Target, a bacterial DUF4102 domain-containing protein: MPLSDRAIRSAKPKPKPYKISDGEGMFLLVHPNGSKYFRLKYRYAGKERTLALGVFPATTLCDVTDPAGRFSLA

Starting minibinder: MESFEEILRKFKEENPKAKMVKEGSRITMEYEKNGIHFVFNSSGKRNRLIIVVLSKKMKEGVFVTDKSRAEREIKEVIREALSQ

Predicted structure:
């Protein structure tokens, strides 16, 4: 099920870190201290890699889904 | 409307070194030029293609596009990454 701003804001920390998936390898990692990280899992050259996209709320759901906010083409 | 598979296969025809893998509805494609690596990922279930750009200095970028913009924006992302 895709992430929403409401789901991200309402996610509560647990004793162990856990993930909330958005799809296509994108997910929110919820840390026990309450920090929320956007991450992207992808495969390259036969290896699985995880890319840090940013920390909520400084990085928003729109930032990771809107190309203008992540990778400038200008 | 073209699917992401059709769009990426057209790219691969023009760039034979690209490696494309389909697993069910999920499509990935890997492409490298001038030491810069590009990874394309689609679930096939959403109008969303995620492009990861891995630069020569380990700088990573993420770009997101949709079916209506993908042919143009893939070329733009690659051109901009190579012109750094």
């Amino acid at each position: 099920m895709p992430l929403s701003d409401r789901a991200i804001r309402s996610a509560k920390p647990k004793p162990k870190p856990y993930k909330i998936s958005d799809g296509e390898g994108m997910f929110l990692l919820v840390h026990p201290n309450g920090s929320k990280y956007f991450r992207l899992k992808y495969r390259y050259a036969g290896k699985e890699r995880t890319l840090a996209l940013g920390v909520f709320p400084a990085t928003t759901l729109c930032d990771v889904t809107d190309p203008a906010g992540r990778f400038s083409l200008a | 409307m073209e699917s992401f598979e059709e769009i990426l296969r057209k790219f691969k025809e023009e760039n034979p070194k690209a490696k494309m893998v389909k697993e069910g509805s999920r499509i990935t494609m890997e492409y490298e030029k001038n030491g810069i690596h590009f990874v394309f990922n689609s679930s096939g279930k959403r109008n969303r293609l995620i492009i990861v750009v891995l630069s020569k200095k380990m700088k990573e970028g993420v770009f997101v596009t949709d079916k209506s913009r993908a042919e143009r924006e893939i070329k733009e992302v690659i051109r901009e990454a190579l012109s750094q």

All structures and outcomes here reflect how a model predicts the interface, and none was measured in a lab.

## Round 1

Q: What do E30L and V64F do to the starting binder?

A: They are predicted to weaken binding and are dropped. The binder's Glu30 lies against target Tyr44 and hydrogen-bonds to the Ala45 backbone, while its Val64 touches target Pro67. Leucine cannot make that bond, and phenylalanine may be too bulky, but the mutant's placement is too uncertain to tell.

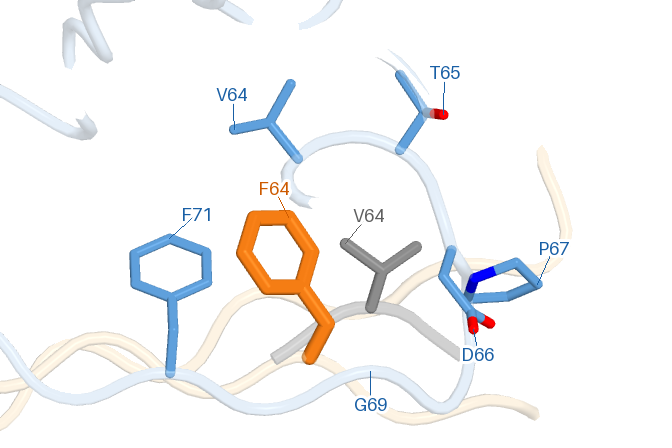
V64F near target Pro67 and Phe71, with the old side chain gray, the new one orange and target residues blue. Here and below, any dashes link polar atoms that lie close in one sampled model; a bond that most other predictions lack is treated as absent in the text.

## Round 2

Q: What if E30L is paired with E80I?

A: Predicted binding weakens, so the starting design stays. The binder's helical Glu80 only grazes target Leu73. No reliable complex emerges, though the shared mutation casts suspicion on losing Glu30's hydrogen bond.

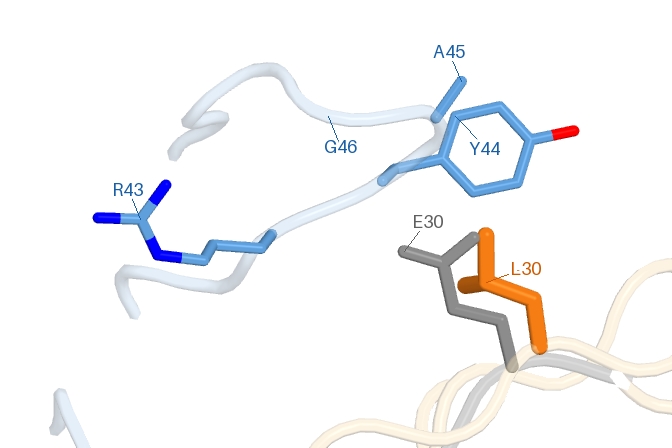
E30L beside target Tyr44 and Ala45.

## Round 3

Q: How do the conservative mutations R48K, I50L and E80D fare?

A: The trio is predicted to weaken binding and is discarded. The binder's loop residue Arg48 forms salt bridges with target Asp22 and Glu24 and hydrogen-bonds to the Gly23 backbone; its Ile50 rests against target Leu40. Lysine keeps the charge but may not sustain that network. The new contacts are unresolved.

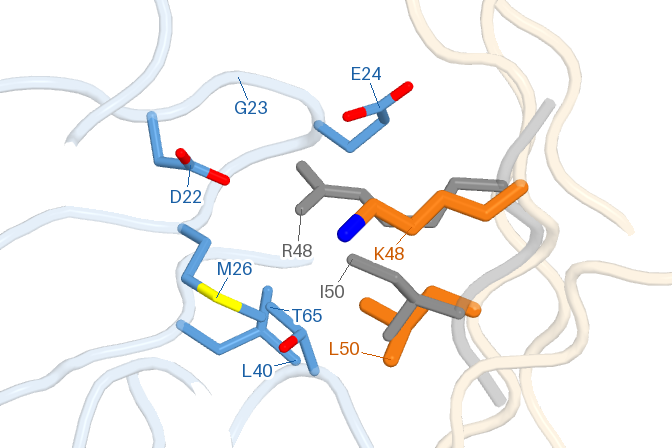
R48K and I50L overlaid on the earlier pose, near target Asp22, Glu24 and Leu40.

## Round 4

Q: What follows from E32D, R46L and E80K?

A: Predicted binding is about the same, and none is kept. The binder's loop residue Arg46 forms salt bridges with target Asp22 and Glu24, whereas leucine simply leans against them. Its Asp32 and Lys80 make no lasting contact.

The binder shifts, losing the hydrogen bonds from Glu30 and His37 to target Ala45 and Tyr44. New contacts, including binder Ser25 and Arg26 with target Glu24, may compensate.

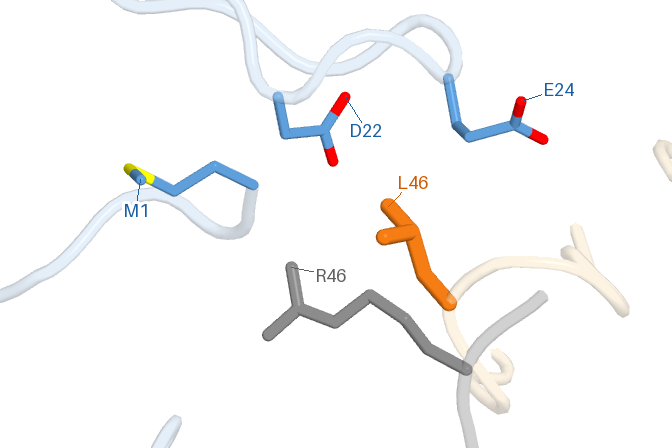
R46L near target Asp22 and Glu24, with the old binder overlaid on the new pose.

## Round 5

Q: What happens with R48V and F63N?

A: Weaker binding is predicted, and both are set aside. Valine cannot form binder Arg48's salt bridges, and asparagine replaces the hydrophobic ring with which binder Phe63 meets target Leu73. Either could matter, since the model cannot place this mutant reliably.

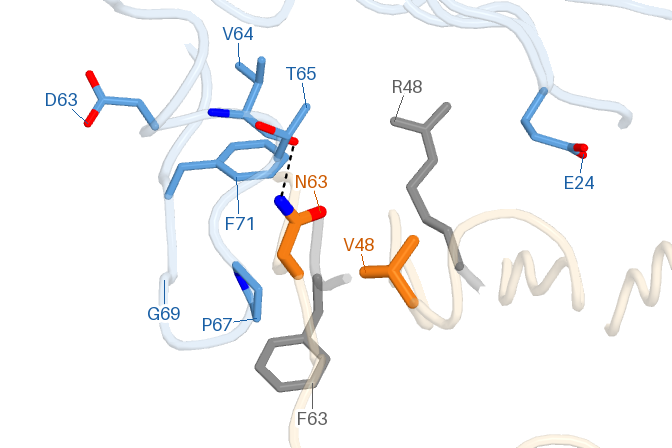
F63N and R48V, with target Glu24, Pro67 and Phe71.

## Round 6

Q: And R48L with R69K and V77S?

A: These are predicted to weaken binding and are not kept. The binder's Arg69 only brushes target Pro67, and its Val77 has no regular partner. Losing Arg48's charge beside the target's acidic residues seems the likeliest cause, though the new arrangement is uncertain.

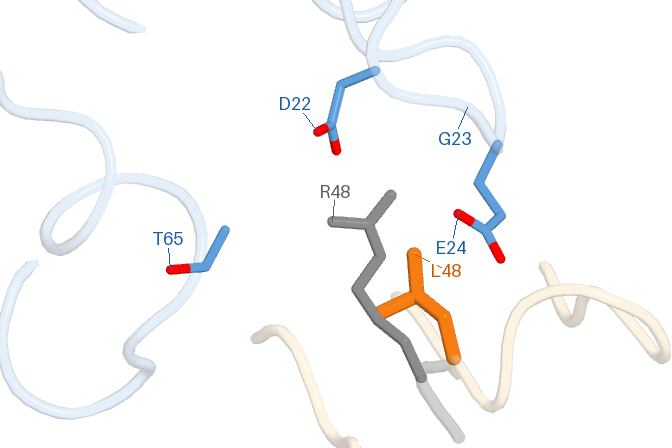
R48L overlaid on the earlier pose, near target Asp22, Gly23 and Glu24.

## Round 7

Q: What is the effect of L54E, E76L and V77A?

A: The model predicts weaker binding, leaving the starting design in place. Binder Leu54 sits on a strand against target Tyr42 and Tyr44, while the two helix positions have no consistent contact. A carboxylate probably suits those rings poorly, but there is no dependable structure to confirm it.

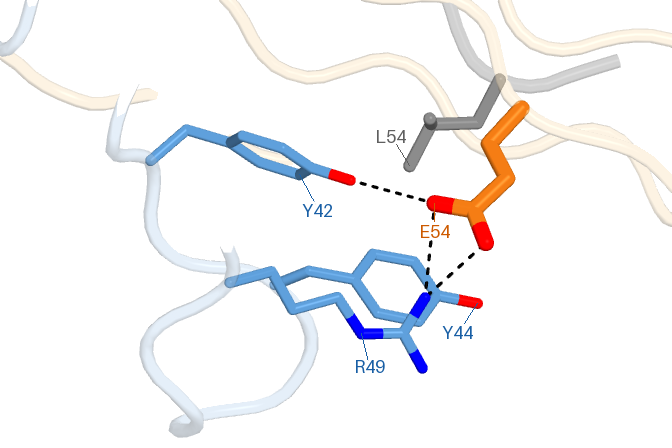
L54E beside target Tyr42, Tyr44 and Arg49.

## Round 8

Q: How does the binder respond to E30R and F63L?

A: The pair is predicted to weaken binding greatly and is dropped. Arginine reverses the binder's charge beside target Tyr44 and Ala45, and leucine offers target Leu73 less surface than Phe63 does. With the complex unresolved, their effects cannot be separated.

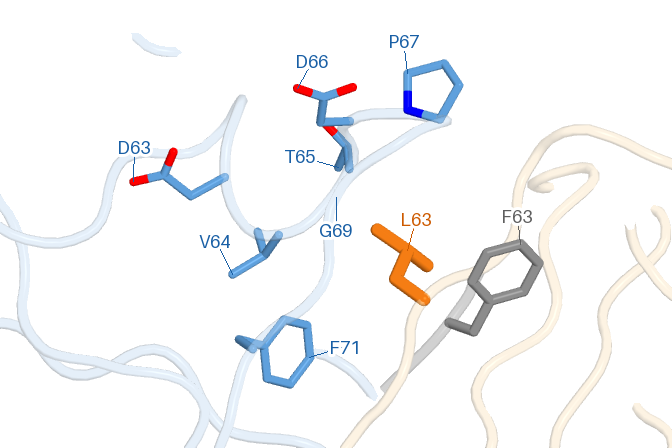
F63L near target Pro67, Gly69 and Phe71.

## Round 9

Q: What do E32T and E80A change?

A: Predicted binding hardly moves, so neither is adopted. Binder Thr32 just reaches target Tyr44, where glutamate had no lasting contact. Binder Ala80 rests against target Phe71, replacing a faint contact with Leu73. Both positions appear peripheral.

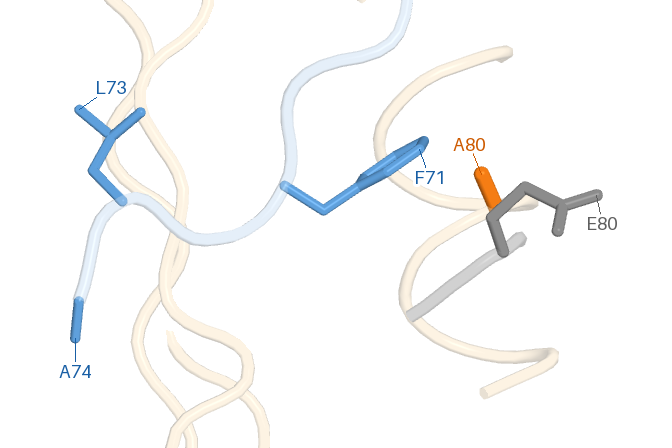
E80A near target Phe71, Leu73 and Ala74.

## Round 10

Q: What comes of H37A and E73D?

A: They are predicted to strengthen binding, and this becomes the best design so far. Binder Ala37 still touches target Tyr44 but gives up histidine's hydrogen bond to it. Binder position 73 has no regular contact before or after. A smaller residue may let the tyrosine settle more comfortably, but the contacts do not explain the gain.

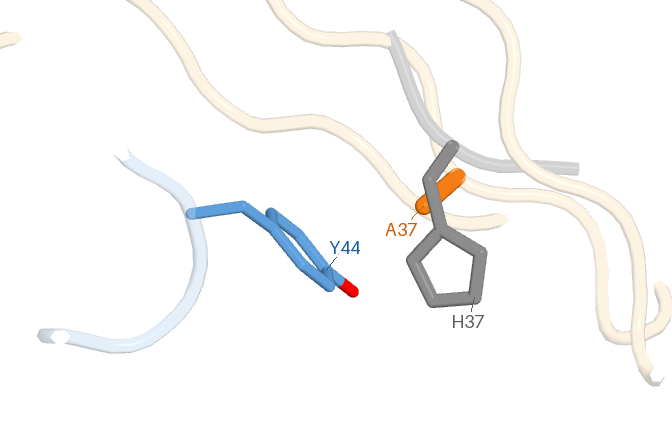
H37A beside target Tyr44.

## Round 11

Q: Building on that design, what do E30L and E60R do?

A: Binding is predicted to weaken, and both are discarded. Binder Leu30 keeps contact with target Tyr44 but loses the bond to Ala45. Binder Arg60 still meets target Leu51, trading glutamate's hydrogen bond to Tyr42 for a backbone bond with Leu73.

Elsewhere, binder Val39 leaves target Tyr44, while binder Glu32 and Ile50 reach target Tyr44 and Glu24, respectively. These gains apparently fail to cover the losses.

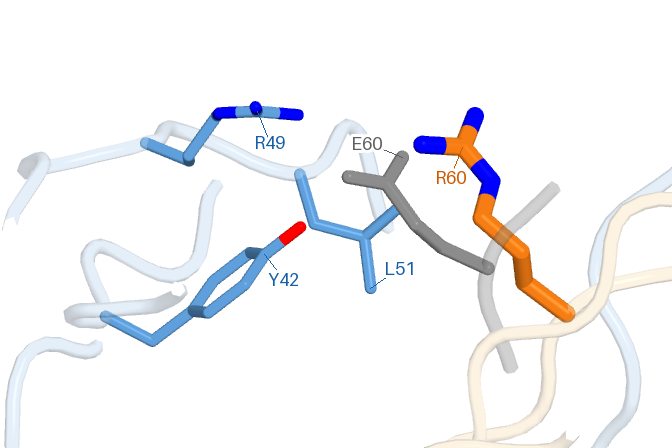
E60R among target Tyr42, Arg49 and Leu51.

## Round 12

Q: What about R48A, L54H and V64E together?

A: Much weaker binding is predicted, so none is retained. The binder loses Arg48's salt bridges and puts polar groups where it had hydrophobic contacts with target Tyr42, Tyr44 and Pro67. Any of these could contribute, and no trustworthy structure results.

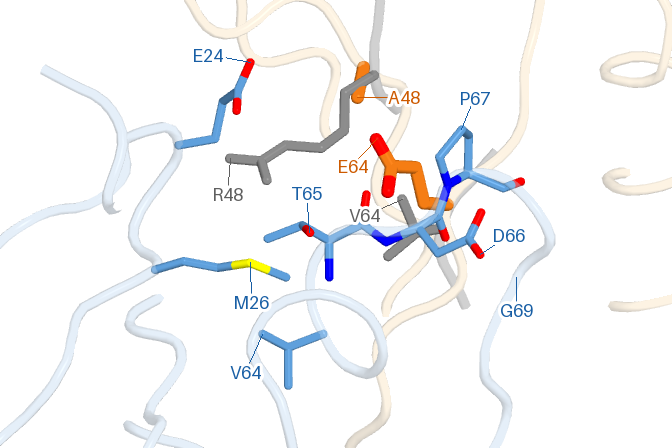
V64E and R48A overlaid on the earlier pose, near target Glu24 and Pro67.

## Round 13

Q: Where do E60D and R69F lead?

A: They are predicted to weaken binding sharply and are dropped. Aspartate may be too short to keep binder Glu60's hydrogen bond to target Tyr42. Phenylalanine adds a ring where binder Arg69 skims target Pro67 and Ala68. The mutant's position is unclear, so the cause stays open.

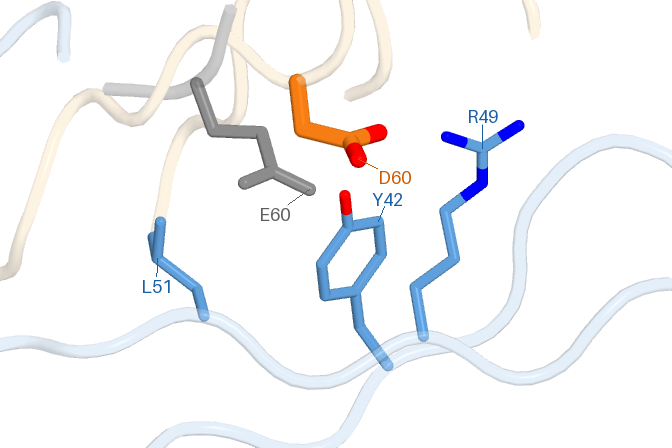
E60D overlaid on the earlier pose, near target Tyr42, Arg49 and Leu51.

## Round 14

Q: How do F63Y and T65R turn out?

A: Predicted binding weakens substantially, and the round 10 design stays. In that design, binder Phe63 lies against target Arg70 and binder Thr65 grazes target Pro67. An added hydroxyl and a long charged side chain might crowd this loop, though the model offers no reliable arrangement.

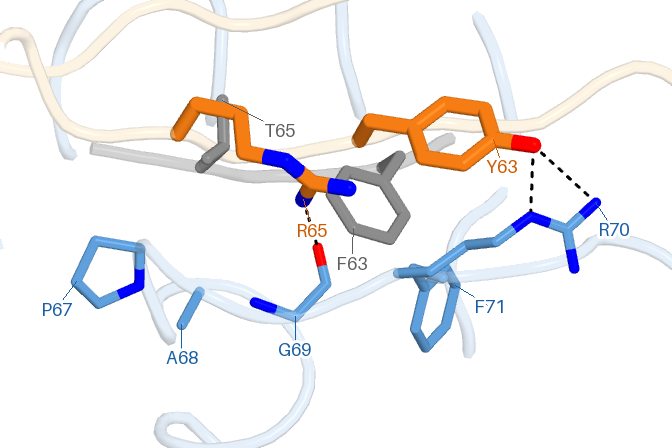
F63Y and T65R along the target loop from Pro67 to Phe71.

## Round 15

Q: What happens when R46I accompanies V64E?

A: The pair is predicted to weaken binding markedly and is set aside. Isoleucine cannot make binder Arg46's salt bridges, but their loss was tolerated in round 4. Although the new contacts are unknown, this points tentatively to the glutamate, placed near target Pro67 and the acidic Asp66.

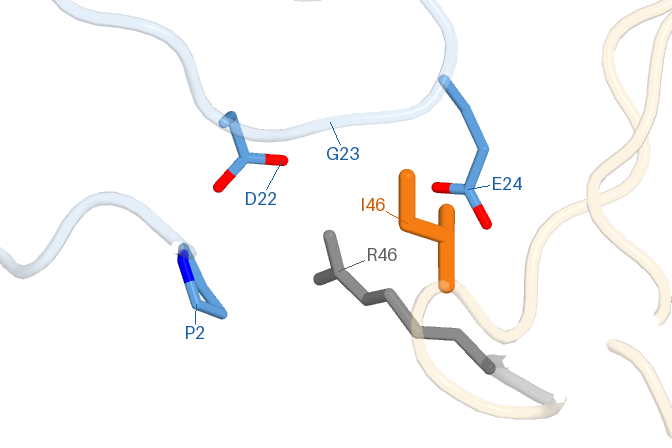
R46I overlaid on the earlier pose, near target Pro2, Asp22 and Glu24.

## Round 16

Q: What results from A37H, D73E and K75E?

A: Weaker binding is predicted, and all three are dropped. The first two undo round 10, and binder His37 regains its hydrogen bond to target Tyr44. Binder positions 73 and 75 have no regular target contact in either form. An extra hydrogen bond evidently need not improve a design, although K75E muddies the comparison.

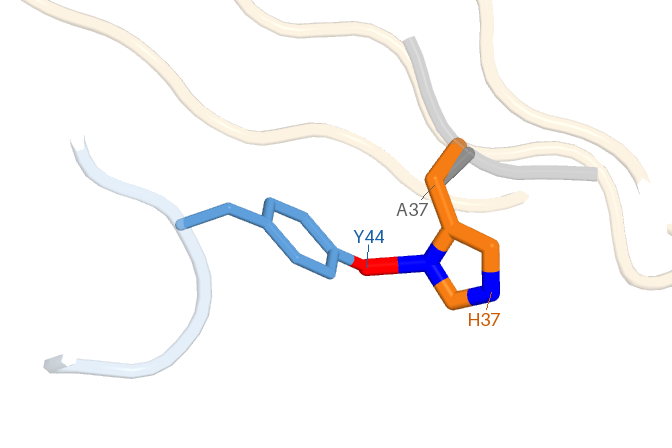
A37H beside target Tyr44.

## Round 17

Q: What do I50R and V64I bring?

A: Together they are predicted to strengthen binding, giving a new best design so far. Binder Arg50 keeps isoleucine's contact with target Leu40 and adds contact with Met26, a salt bridge to Glu24 and a hydrogen bond to the target's Val64 backbone. Arginine's long stem and charged tip seem suited to this mixed surface.

Where valine met only Pro67, binder Ile64 lies along target Val64 through Pro67 and forms backbone hydrogen bonds with Ala68 and Gly69. Binder Arg48 moves its backbone partner from target Gly23 to Thr65, and binder Val62 leaves target Leu53. Either mutation could drive the gain.

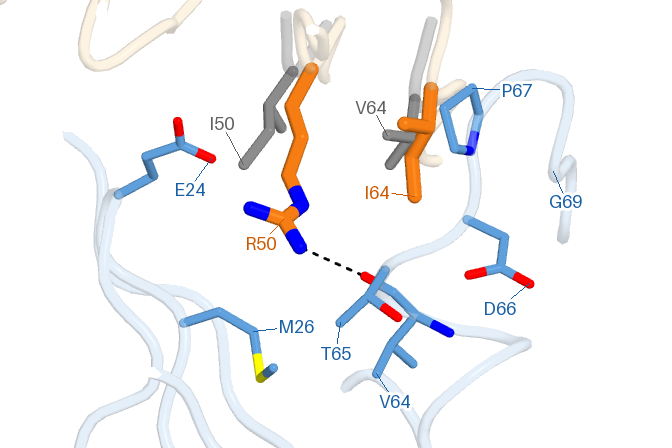
V64I and I50R among target Glu24, Met26 and Val64 through Pro67.

## Round 18

Q: Starting from there, how do T65F, D66Y and R69W fare?

A: A large weakening of binding is predicted, so none is kept. Binder Asp66 rests against target Pro67, while binder Thr65 and Arg69 lightly touch the same loop. Three aromatic rings may crowd it or distort the binder's own loop, but the complex is too uncertain to say.

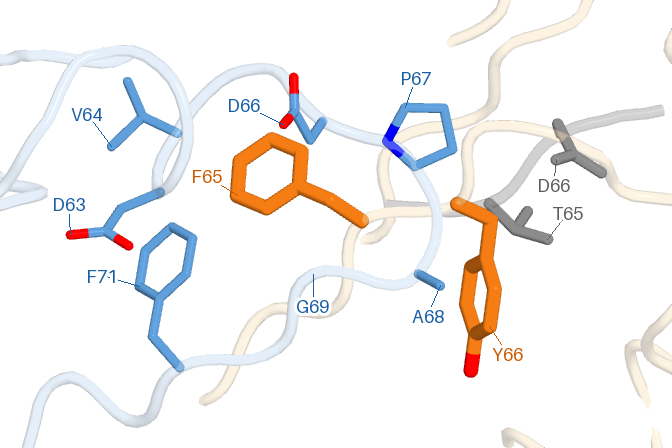
T65F and D66Y overlaid on the earlier pose, near target Pro67, Ala68 and Phe71.

## Round 19

Q: What is the effect of V21R, R46Y and L54I?

A: They are predicted to strengthen binding and are all kept. Binder Ile54 preserves leucine's contacts with target Tyr42 and Tyr44, and position 21 remains without a regular partner. Binder Tyr46 only brushes target Pro2 and Glu24, and both it and Arg48 lose their salt bridges to Asp22.

Meanwhile, binder Glu60 regains a hydrogen bond to target Tyr42, and binder Val62 meets target Leu51. Better seating of the strands may explain the gain, but no single mutation can be credited.

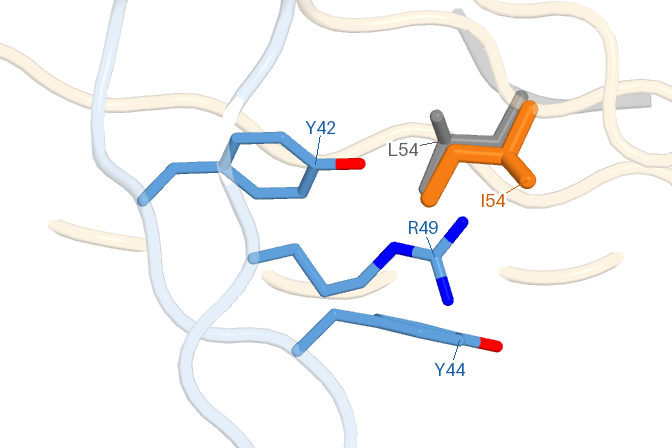
L54I beside target Tyr42, Tyr44 and Arg49.

## The overall best design

The round 19 design carries V21R, H37A, R46Y, I50R, L54I, V64I and E73D. It is predicted to bind much more strongly than the start, with a confidently modelled interface.

Its sequence: MESFEEILRKFKEENPKAKMRKEGSRITMEYEKNGIAFVFNSSGKYNRLRIVVISKKMKEGVFITDKSRAERDIKEVIREALSQ

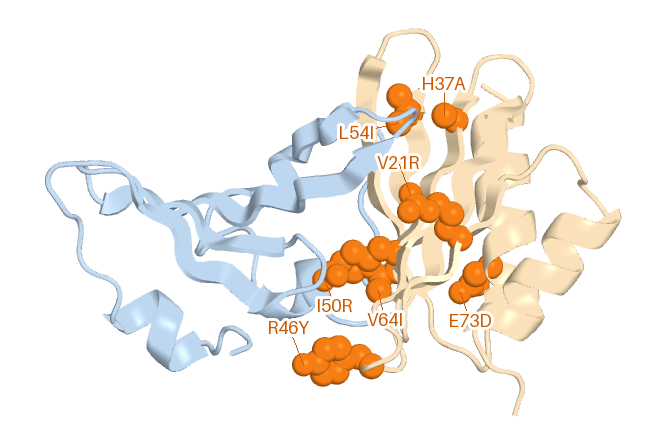
The whole final complex, with the target pale blue, the binder pale orange and side chains that differ from the start as orange spheres.

## What this target wants

Around target Tyr42 and Tyr44, the predictions favor compact hydrophobic side chains: binder Ala37, Val39, Val52 and Ile54. Two binder glutamates border this patch, with Glu30 bonding to the target's Ala45 backbone and Glu60 to Tyr42 and Arg49.

At target Glu24, they favor salt bridges from binder Arg48 and Arg50, supported by hydrogen bonds from Ser43. Binder position 46 can do without a charge. Along the target's Val64 to Arg70 stretch, they favor binder Phe63 and Ile64, with backbone pairing.

The predictions disfavor replacing binder Glu30, Arg48, Glu60 or Phe63, putting polar residues at 54 or glutamate at 64, and adding aromatic bulk at 64 to 66 or 69. Because every round combines mutations, these preferences are inferred from patterns across designs.